User: An asparagine on a strand of my target, the putative pre-16S rRNA nuclease from Eubacteriales, sits in the site facing a designed nanobody.

The target sequence is: MGRIVALDVGDARIGIAVSDPMKIVANPLNTLFRKKTDEDFEEIARIVREQDAELVVCGLPKSMNNQENAQTAKTREFAEKLKSYISVPVKFFDERLTTVSAERALIEGGVRREDRKNVIDKVAATMILQNYLAYIN

The starting nanobody is: EVQLVESGGGLVQAGGSLRLFCAASGFTISDYDTAWLRQAPGKRREWVALIIEFGIAIYADSVKDRFTISRDNAKNTVSLQMNSLKPEDTAIYFCARLDNGDPDLWGQGTQVTVSS

This is the structural model for those sequences.
Amino acid sequence: MGRIVALDVGDARIGIAVSDPMKIVANPLNTLFRKKTDEDFEEIARIVREQDAELVVCGLPKSMNNQENAQTAKTREFAEKLKSYISVPVKFFDERLTTVSAERALIEGGVRREDRKNVIDKVAATMILQNYLAYIN
Amino acid sequence: EVQLVESGGGLVQAGGSLRLFCAASGFTISDYDTAWLRQAPGKRREWVALIIEFGIAIYADSVKDRFTISRDNAKNTVSLQMNSLKPEDTAIYFCARLDNGDPDLWGQGTQVTVSS
């Protein structure tokens, strides 16, 4: 039984989170610093294989009025390319406000401003995945 | 011996507070992420709170702003402060050690009962 991998896709970085095999807990896994080449997709494919994932969930950034924007389009394009590197489905999940929530958690945890970029994206991916797990359970 | 032991459960009236403790022995609690989960009668076990590196805390929406997870490295414990308790918070509460995201060690659980 496979895990679920969640992605918070940004221009410079991709936050990555993973569930346990029973899909109860989401946990931060990694932050991928994008090279903007096929290597980005190959690294995600490696993670999907190593985690024995059955599903990839991409957070879908929309405006506050639920309209798609340029970042939404970039995320969809990324996910379409990713499908050719992996053998498992890719689903989208609404992730409005997860970046705000992730930043708040870092501030409350006392993370120094200089360290936040290394952690914020995987925390945001964890929140996306936890919300997805709550949705399907 | 490697184990987690929960404590601090009990009966409390709605609006009240409880503090749960998760004591680790046989390993250093700060080397791992720790989760609090709960299971109400007839329900699946659900995630409540997670504490990860740097002491970053992440909460389920249902408990956000009411519960606080914290880690005390000197006492080798994780705790869950639960405020403004509601009857729907009634459950057995478990702490779990996460090794690379997987729960690999569970406590036996502590009962929390919130009466109206």

How do they meet?

Model: All structures and outcomes here are computed predictions, with no measured affinities behind them. Numbering is sequential along each chain and follows no antibody scheme.

That asparagine, target Asn27, hydrogen-bonds to Asp33 in the binder's CDR1 loop. CDR2 lays Phe54, Ile56 and Ile58 on a hydrophobic, mostly helical surface, while its Glu53 pairs with target Lys122. CDR3 reaches target Arg3 and Asp20.

User: What does Asp102Asn do in the binder's CDR3?

Model: Predicted affinity increases, and this mutant becomes the incumbent, the best design so far and the base for further mutations. The salt bridge to target Arg3 becomes a hydrogen bond, and binder Leu50 and Leu98 gain contact with target Asn27. A neutral amide appears to be partner enough for this arginine.

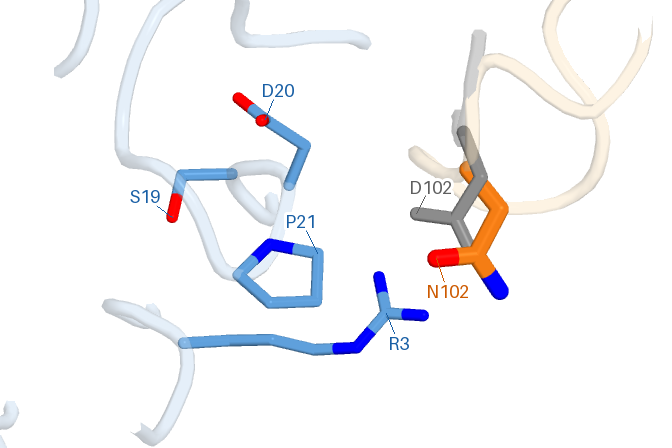
Asp102Asn is shown near target Arg3 and Asp20, with the old side chain gray, the new one orange and target residues blue. These views use one predicted model apiece and draw its polar contacts as dashes; the text follows the consensus of the predictions, so the two can differ.

User: And Asn100Asp, in the same loop?

Model: It comes out far behind in the prediction. Binder Asn100 hydrogen-bonds to target Arg3 through the backbone, whereas the mutant has no reliable placement on the target. Aspartate adds a charge but keeps the same backbone, so that bond alone does not explain the loss.

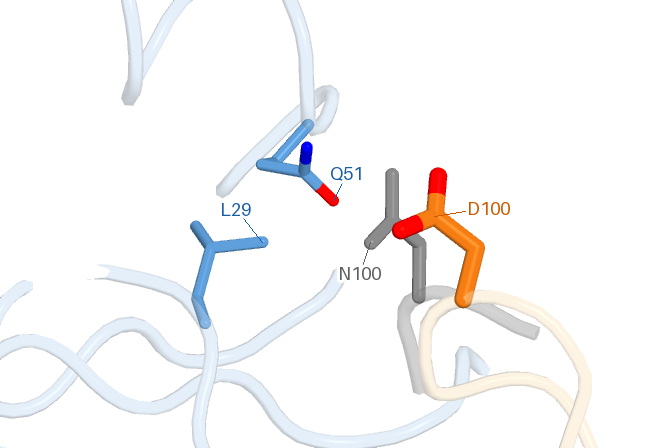
Asn100Asp is shown with target Leu29 and Gln51.

User: What about Ala35Pro, Leu50Phe and Leu98Glu, one in each CDR?

Model: Together they underperform badly in silico. In the incumbent, Ala35 grazes target Val25, Leu50 rests against target Asn27, and Leu98 touches both. No dependable complex emerges for the mutant. Proline could disturb the backbone, phenylalanine could crowd the site, or glutamate could bury a charge, but their effects cannot be separated.

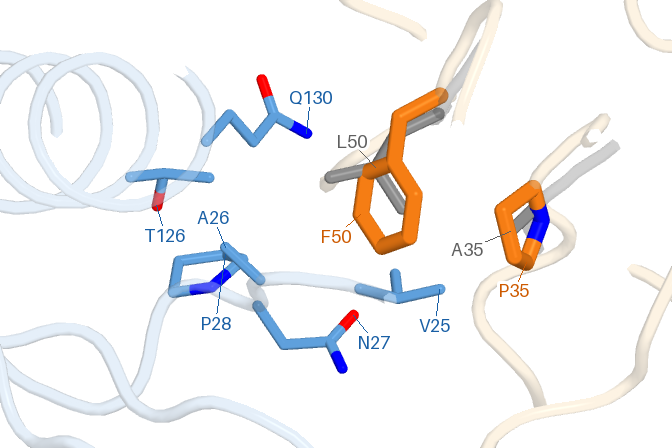
Leu50Phe and Ala35Pro appear with target Val25, Asn27 and Pro28.

User: How do Glu53Ser, Gly101Ile and Asn102Thr fare together?

Model: Predicted affinity decreases sharply. The original residues supply a salt bridge to target Lys122, a backbone hydrogen bond to target Asn27 and a hydrogen bond to target Arg3, respectively. With all three replaced, the binding position is uncertain, and no single mutation can take the blame.

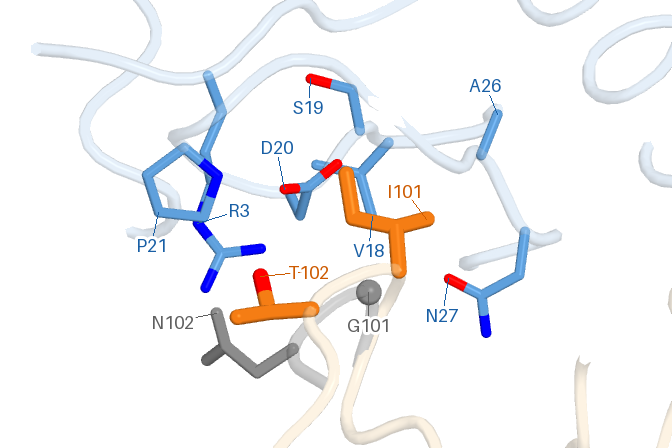
Gly101Ile and Asn102Thr are laid onto the incumbent's pose near target Arg3, Val18 and Asn27.

User: Suppose the mutations are Asp33Glu, Ile58Leu and Asn100Phe.

Model: That mutant falls far behind in the prediction. Beforehand, binder Asp33 bonds to target Asn27, Ile58 lies against target Val123, Thr126 and Met127, and Asn100 has its backbone bond to target Arg3. Afterward there is no trustworthy arrangement to show whether the longer acid, shifted branch or added ring is responsible.

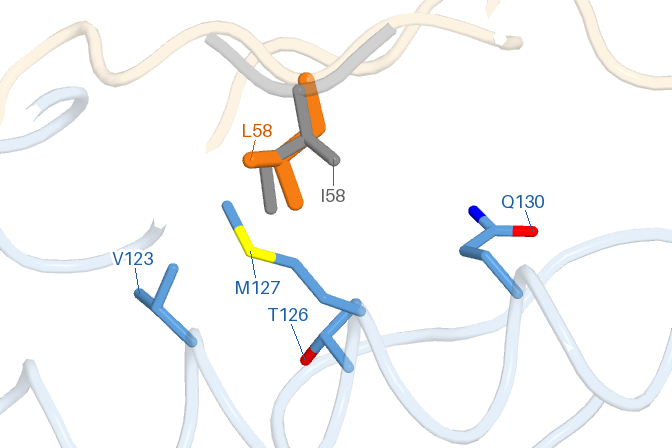
Ile58Leu is drawn beside target Val123, Thr126 and Met127.

User: What happens with Leu98Ile in CDR3?

Model: Predicted affinity is essentially unchanged, so the incumbent stays. Leucine touches target Val25 and Asn27, while isoleucine keeps only Asn27. This suggests that the position's contact with Val25 contributes little.

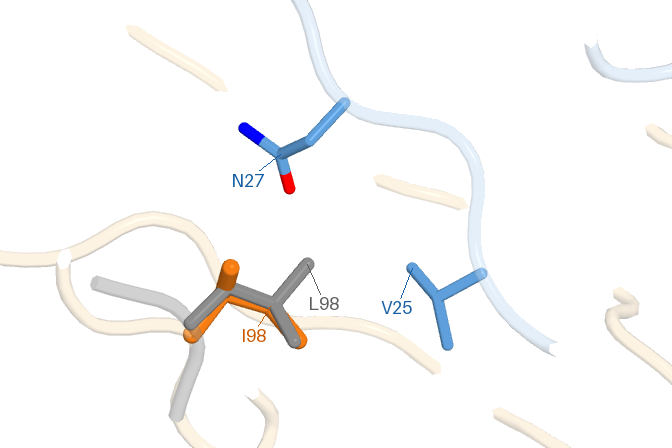
Leu98Ile is shown with target Val25 and Asn27.

User: And Ala57Val in CDR2?

Model: In silico, it underperforms by a wide margin. The alanine only brushes target Ala105, yet with valine the nanobody cannot be placed with confidence. A branched side chain might disturb the loop's shape, though the contacts offer no explanation.

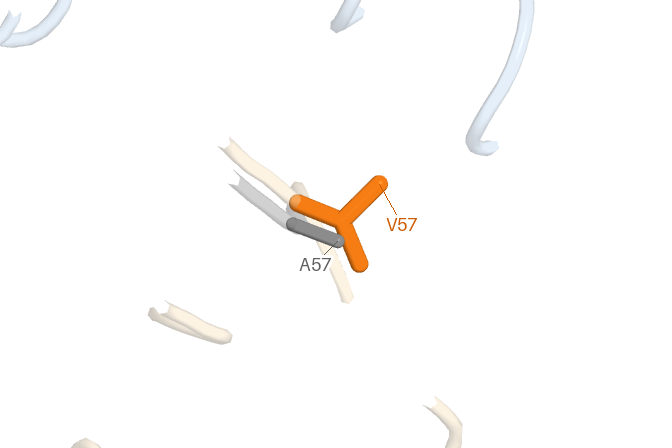
Ala57Val is shown with no target residue near enough to draw.

User: What comes of Asp31Ser, Phe54Ser and Ile58Leu?

Model: There is a large decrease in predicted affinity. Binder Asp31 has no consistent partner, Phe54 covers target Val111 and Val119, and Ile58 meets the target helix around Thr126. The mutant's placement is unresolved. Putting a small polar serine beside two valines is a plausible cost, but it is not isolated here.

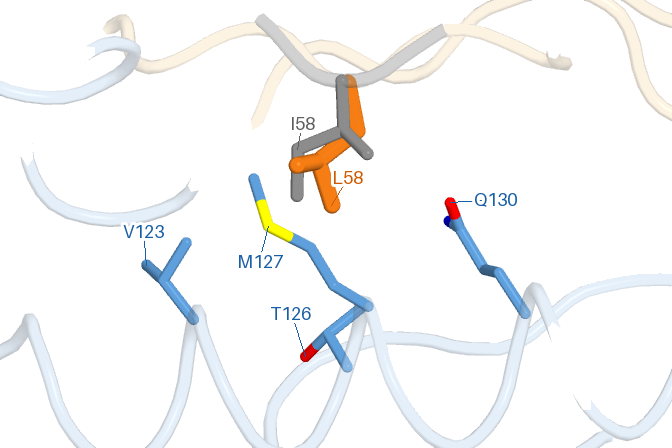
Ile58Leu is overlaid on the incumbent's pose beside target Val123, Thr126 and Met127.

User: How about Glu53Gln alone?

Model: It comes out far behind the incumbent in the prediction. The glutamate leans on target Val119 and forms a salt bridge with target Lys122, while glutamine yields no convincing complex. Since the two are similar in size, the negative charge probably matters here.

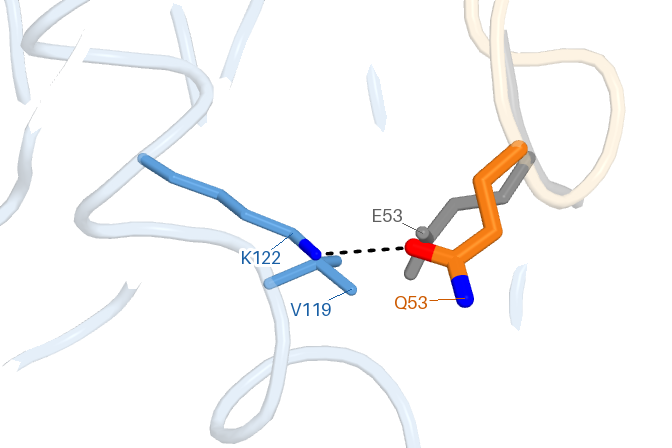
Glu53Gln appears with target Val119 and Lys122.

User: What if CDR2 takes Ile52Val, Phe54Gly and Ile58Leu?

Model: The combination heavily underperforms in silico. The incumbent's Ile52 sits against target Pro28, Phe54 against the two target valines, and Ile58 against the helix. The mutant finds no dependable fit. Trimming one side chain and deleting another may remove too much hydrophobic surface, although their shares are unknown.

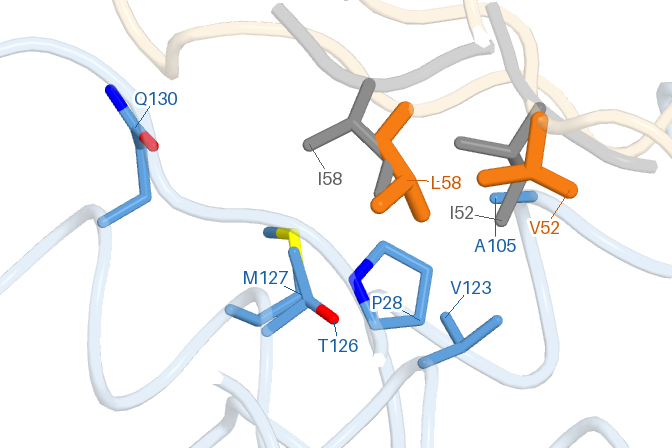
Ile58Leu and Ile52Val are shown with target Pro28, Thr126 and Met127.

User: And Asp33Ile with Asn100Thr and Gly101Met?

Model: Predicted affinity decreases steeply. Binder Asp33 and Gly101 hydrogen-bond to target Asn27, and Asn100 to target Arg3, the latter two through the backbone. The mutant's contacts are too uncertain to read. Isoleucine's side chain cannot hydrogen-bond, and methionine needs far more room than glycine, so either could contribute.

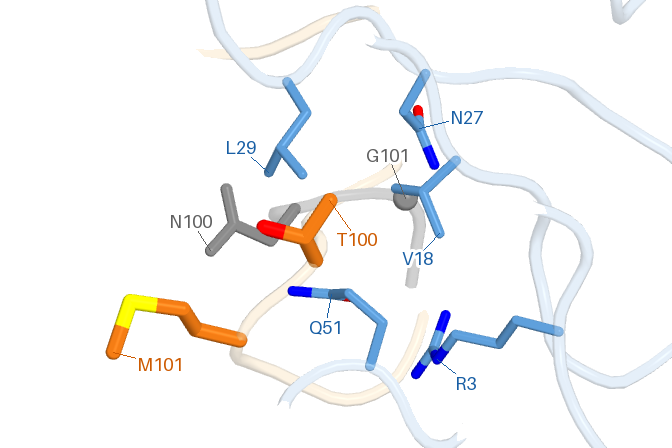
Asn100Thr and Gly101Met appear near target Arg3, Val18 and Asn27.

User: What does Phe54Ala do by itself?

Model: It lands far behind in the prediction. Removing the ring that covers target Val111 and Val119 leaves no well-defined binding mode. This single mutation supports the inference that the patch needs a large hydrophobic partner.

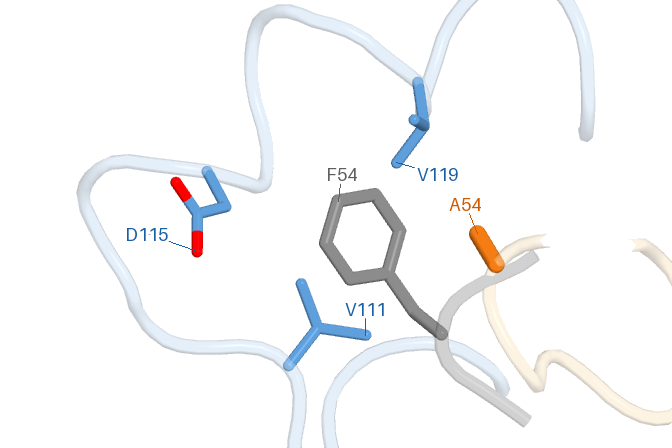
Phe54Ala is laid onto the incumbent's pose near target Val111, Asp115 and Val119.

User: What does Gly101Ala do by itself?

Model: Predicted affinity increases greatly, making this the new incumbent. Alanine keeps the backbone hydrogen bond to target Asn27 and adds packing against target Val18 and Ser19. Binder Asn100 also gains a hydrogen bond to target Gln51. The methyl group probably fills a small gap against the strand and may steady CDR3. Isoleucine and methionine may be too large for that gap, though both come with other mutations.

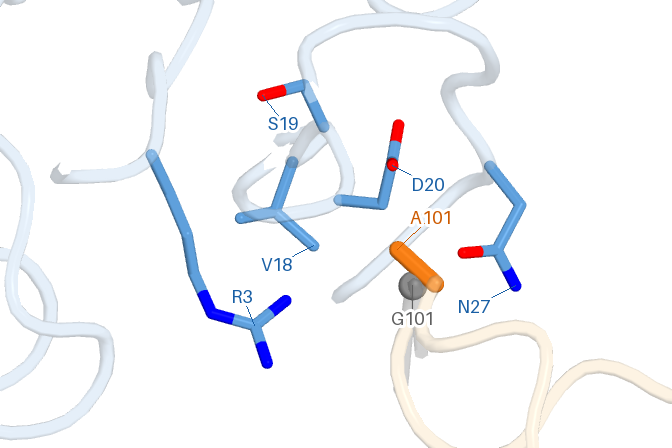
Gly101Ala is shown with target Val18, Ser19 and Asn27.

User: How does Pro103Leu fare, further along CDR3?

Model: It outperforms the incumbent in silico and is carried forward. Proline touches target Asp20, and leucine extends that contact to target Ile24 and Val25, plausibly burying more hydrophobic surface. Nearby, binder Ala35 settles against target Val25, Ala101 takes over from Asn100 in backbone bonding to target Arg3, and Leu50 and Leu98 lose contact with target Asn27.

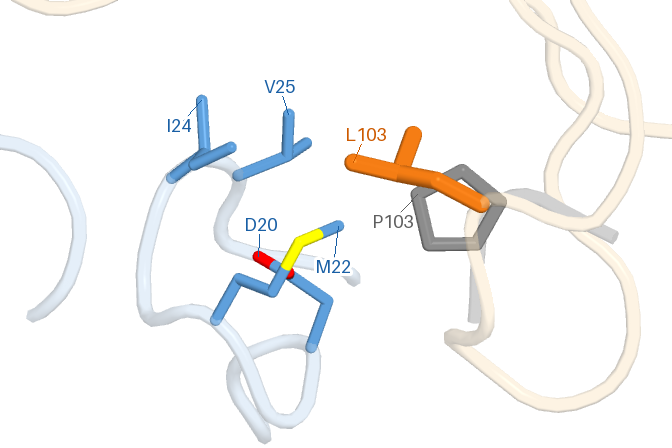
Pro103Leu appears beside target Asp20, Ile24 and Val25.

User: What about Phe54Ile?

Model: This mutant comes out behind in the prediction. Isoleucine still touches target Val119 but misses Val111, and the salt bridge from binder Glu53 to target Lys122 disappears. Hydrophobic character alone seems insufficient without the ring's reach.

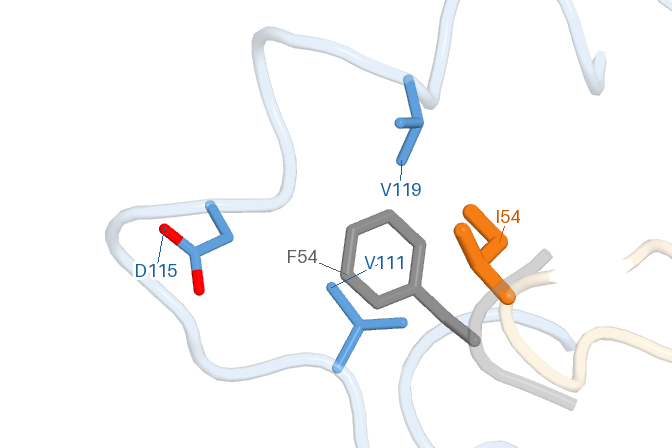
Phe54Ile is drawn with target Val111, Asp115 and Val119.

User: And Ile56Trp, also in CDR2?

Model: A large decrease in predicted affinity follows. Isoleucine nestles among target Ala105, Leu106, Val111 and Val123, whereas tryptophan meets target Val119 and Val123. The nanobody shifts, and its Phe54 loses target Val111. The indole is probably too bulky for the space isoleucine fills.

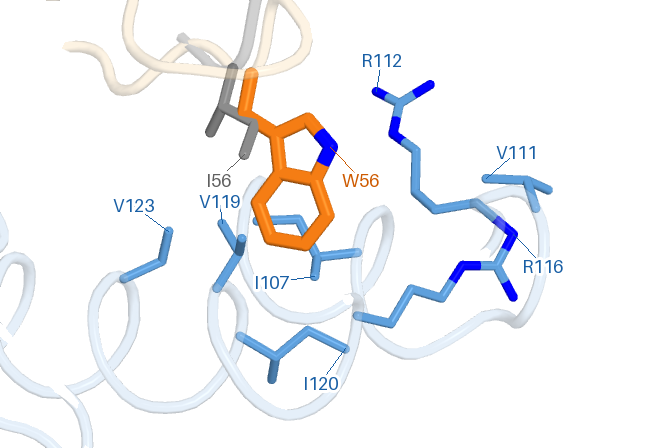
Ile56Trp is shown among target Val111, Val119 and Val123.

User: What is the result of Asp33Asn, Phe54Ile and Leu98Ser?

Model: The mutant is about level in the prediction, and the incumbent stays. Binder Asn33 keeps the hydrogen bond to target Asn27, Ser98 trades contact with target Val25 for another bond to Asn27, and Ala101 gains packing there. Ile54 again misses target Val111, and the bridge to target Lys122 is lost. Since Phe54Ile alone falls behind, the other two mutations together appear to offset it.

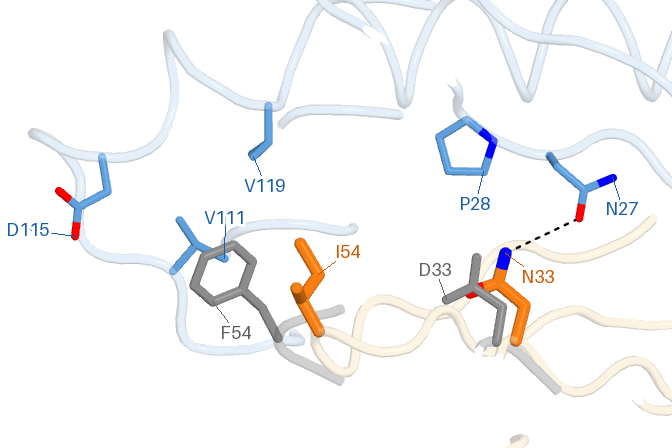
Phe54Ile and Asp33Asn appear with target Asn27, Val111 and Val119.

User: And Asp33Asn, Ile58Leu and Leu98Ser?

Model: This set comes out ahead in the prediction and becomes the incumbent. Binder Ser98 again swaps target Val25 for a hydrogen bond to target Asn27, against which Ala101 also packs. Asn33 gives up its position's hydrogen bond and only skims target Asn27 and Pro28. Leu58 keeps isoleucine's contacts with target Thr126 and Met127, while Leu103 loses target Ile24. A small hydroxyl may suit the target's amide better than leucine does, but no mutation earns the credit alone.

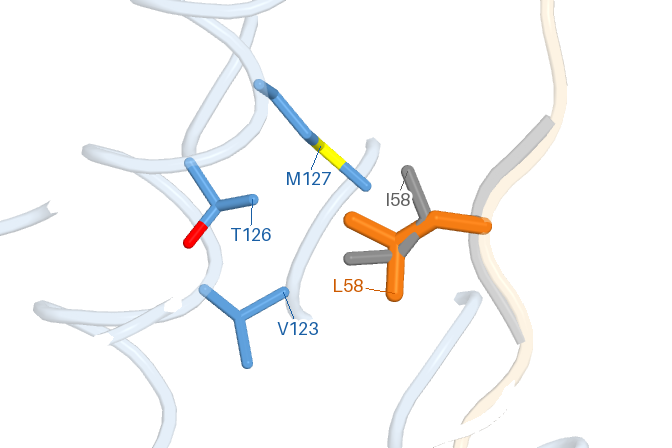
Ile58Leu is shown against target Val123, Thr126 and Met127.

User: Which design is best overall?

Model: The incumbent, carrying Asp33Asn, Ile58Leu, Leu98Ser, Gly101Ala, Asp102Asn and Pro103Leu, far outperforms the starting nanobody in silico and has a confidently predicted interface.

Its sequence is: EVQLVESGGGLVQAGGSLRLFCAASGFTISDYNTAWLRQAPGKRREWVALIIEFGIALYADSVKDRFTISRDNAKNTVSLQMNSLKPEDTAIYFCARSDNANLDLWGQGTQVTVSS

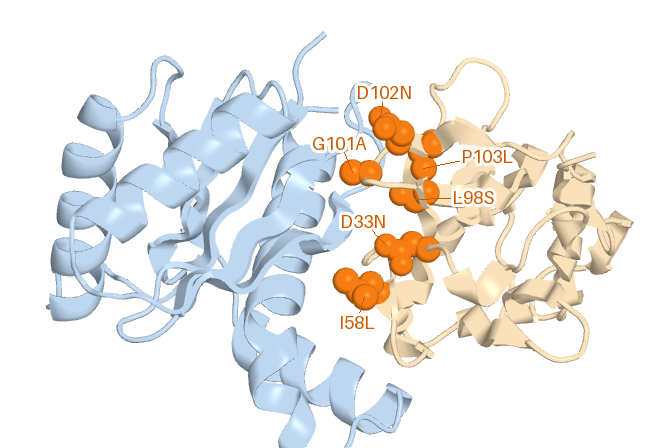
The whole complex is shown with the target pale blue, the binder pale orange and side chains that differ from the start as orange spheres.

User: What does this target want from a binder?

Model: On the helical side, the predictions favor closely fitted hydrophobic residues in CDR2: Phe54 spanning target Val111 and Val119, Ile56 beside target Ala105 and Leu106, and leucine or isoleucine at 58 against target Thr126 and Met127. Binder Glu53 supplies a negative charge for target Lys122, and Ile52 covers target Pro28. Framework Leu37, Arg44 and Trp47 add contacts whose importance is untested.

Along the strands and adjoining loop, they favor a small alanine at binder 101, a neutral amide at 102 for target Arg3, and leucine at 103 against target Asp20 and Val25. Serine at 98, bonded to target Asn27, is favored in combination with binder Asn33.

They argue against shrinking binder Phe54, neutralizing Glu53, or placing tryptophan at 56, valine at 57 or aspartate at 100. Bulky side chains at 101 also look risky, though that evidence comes only from combined mutations.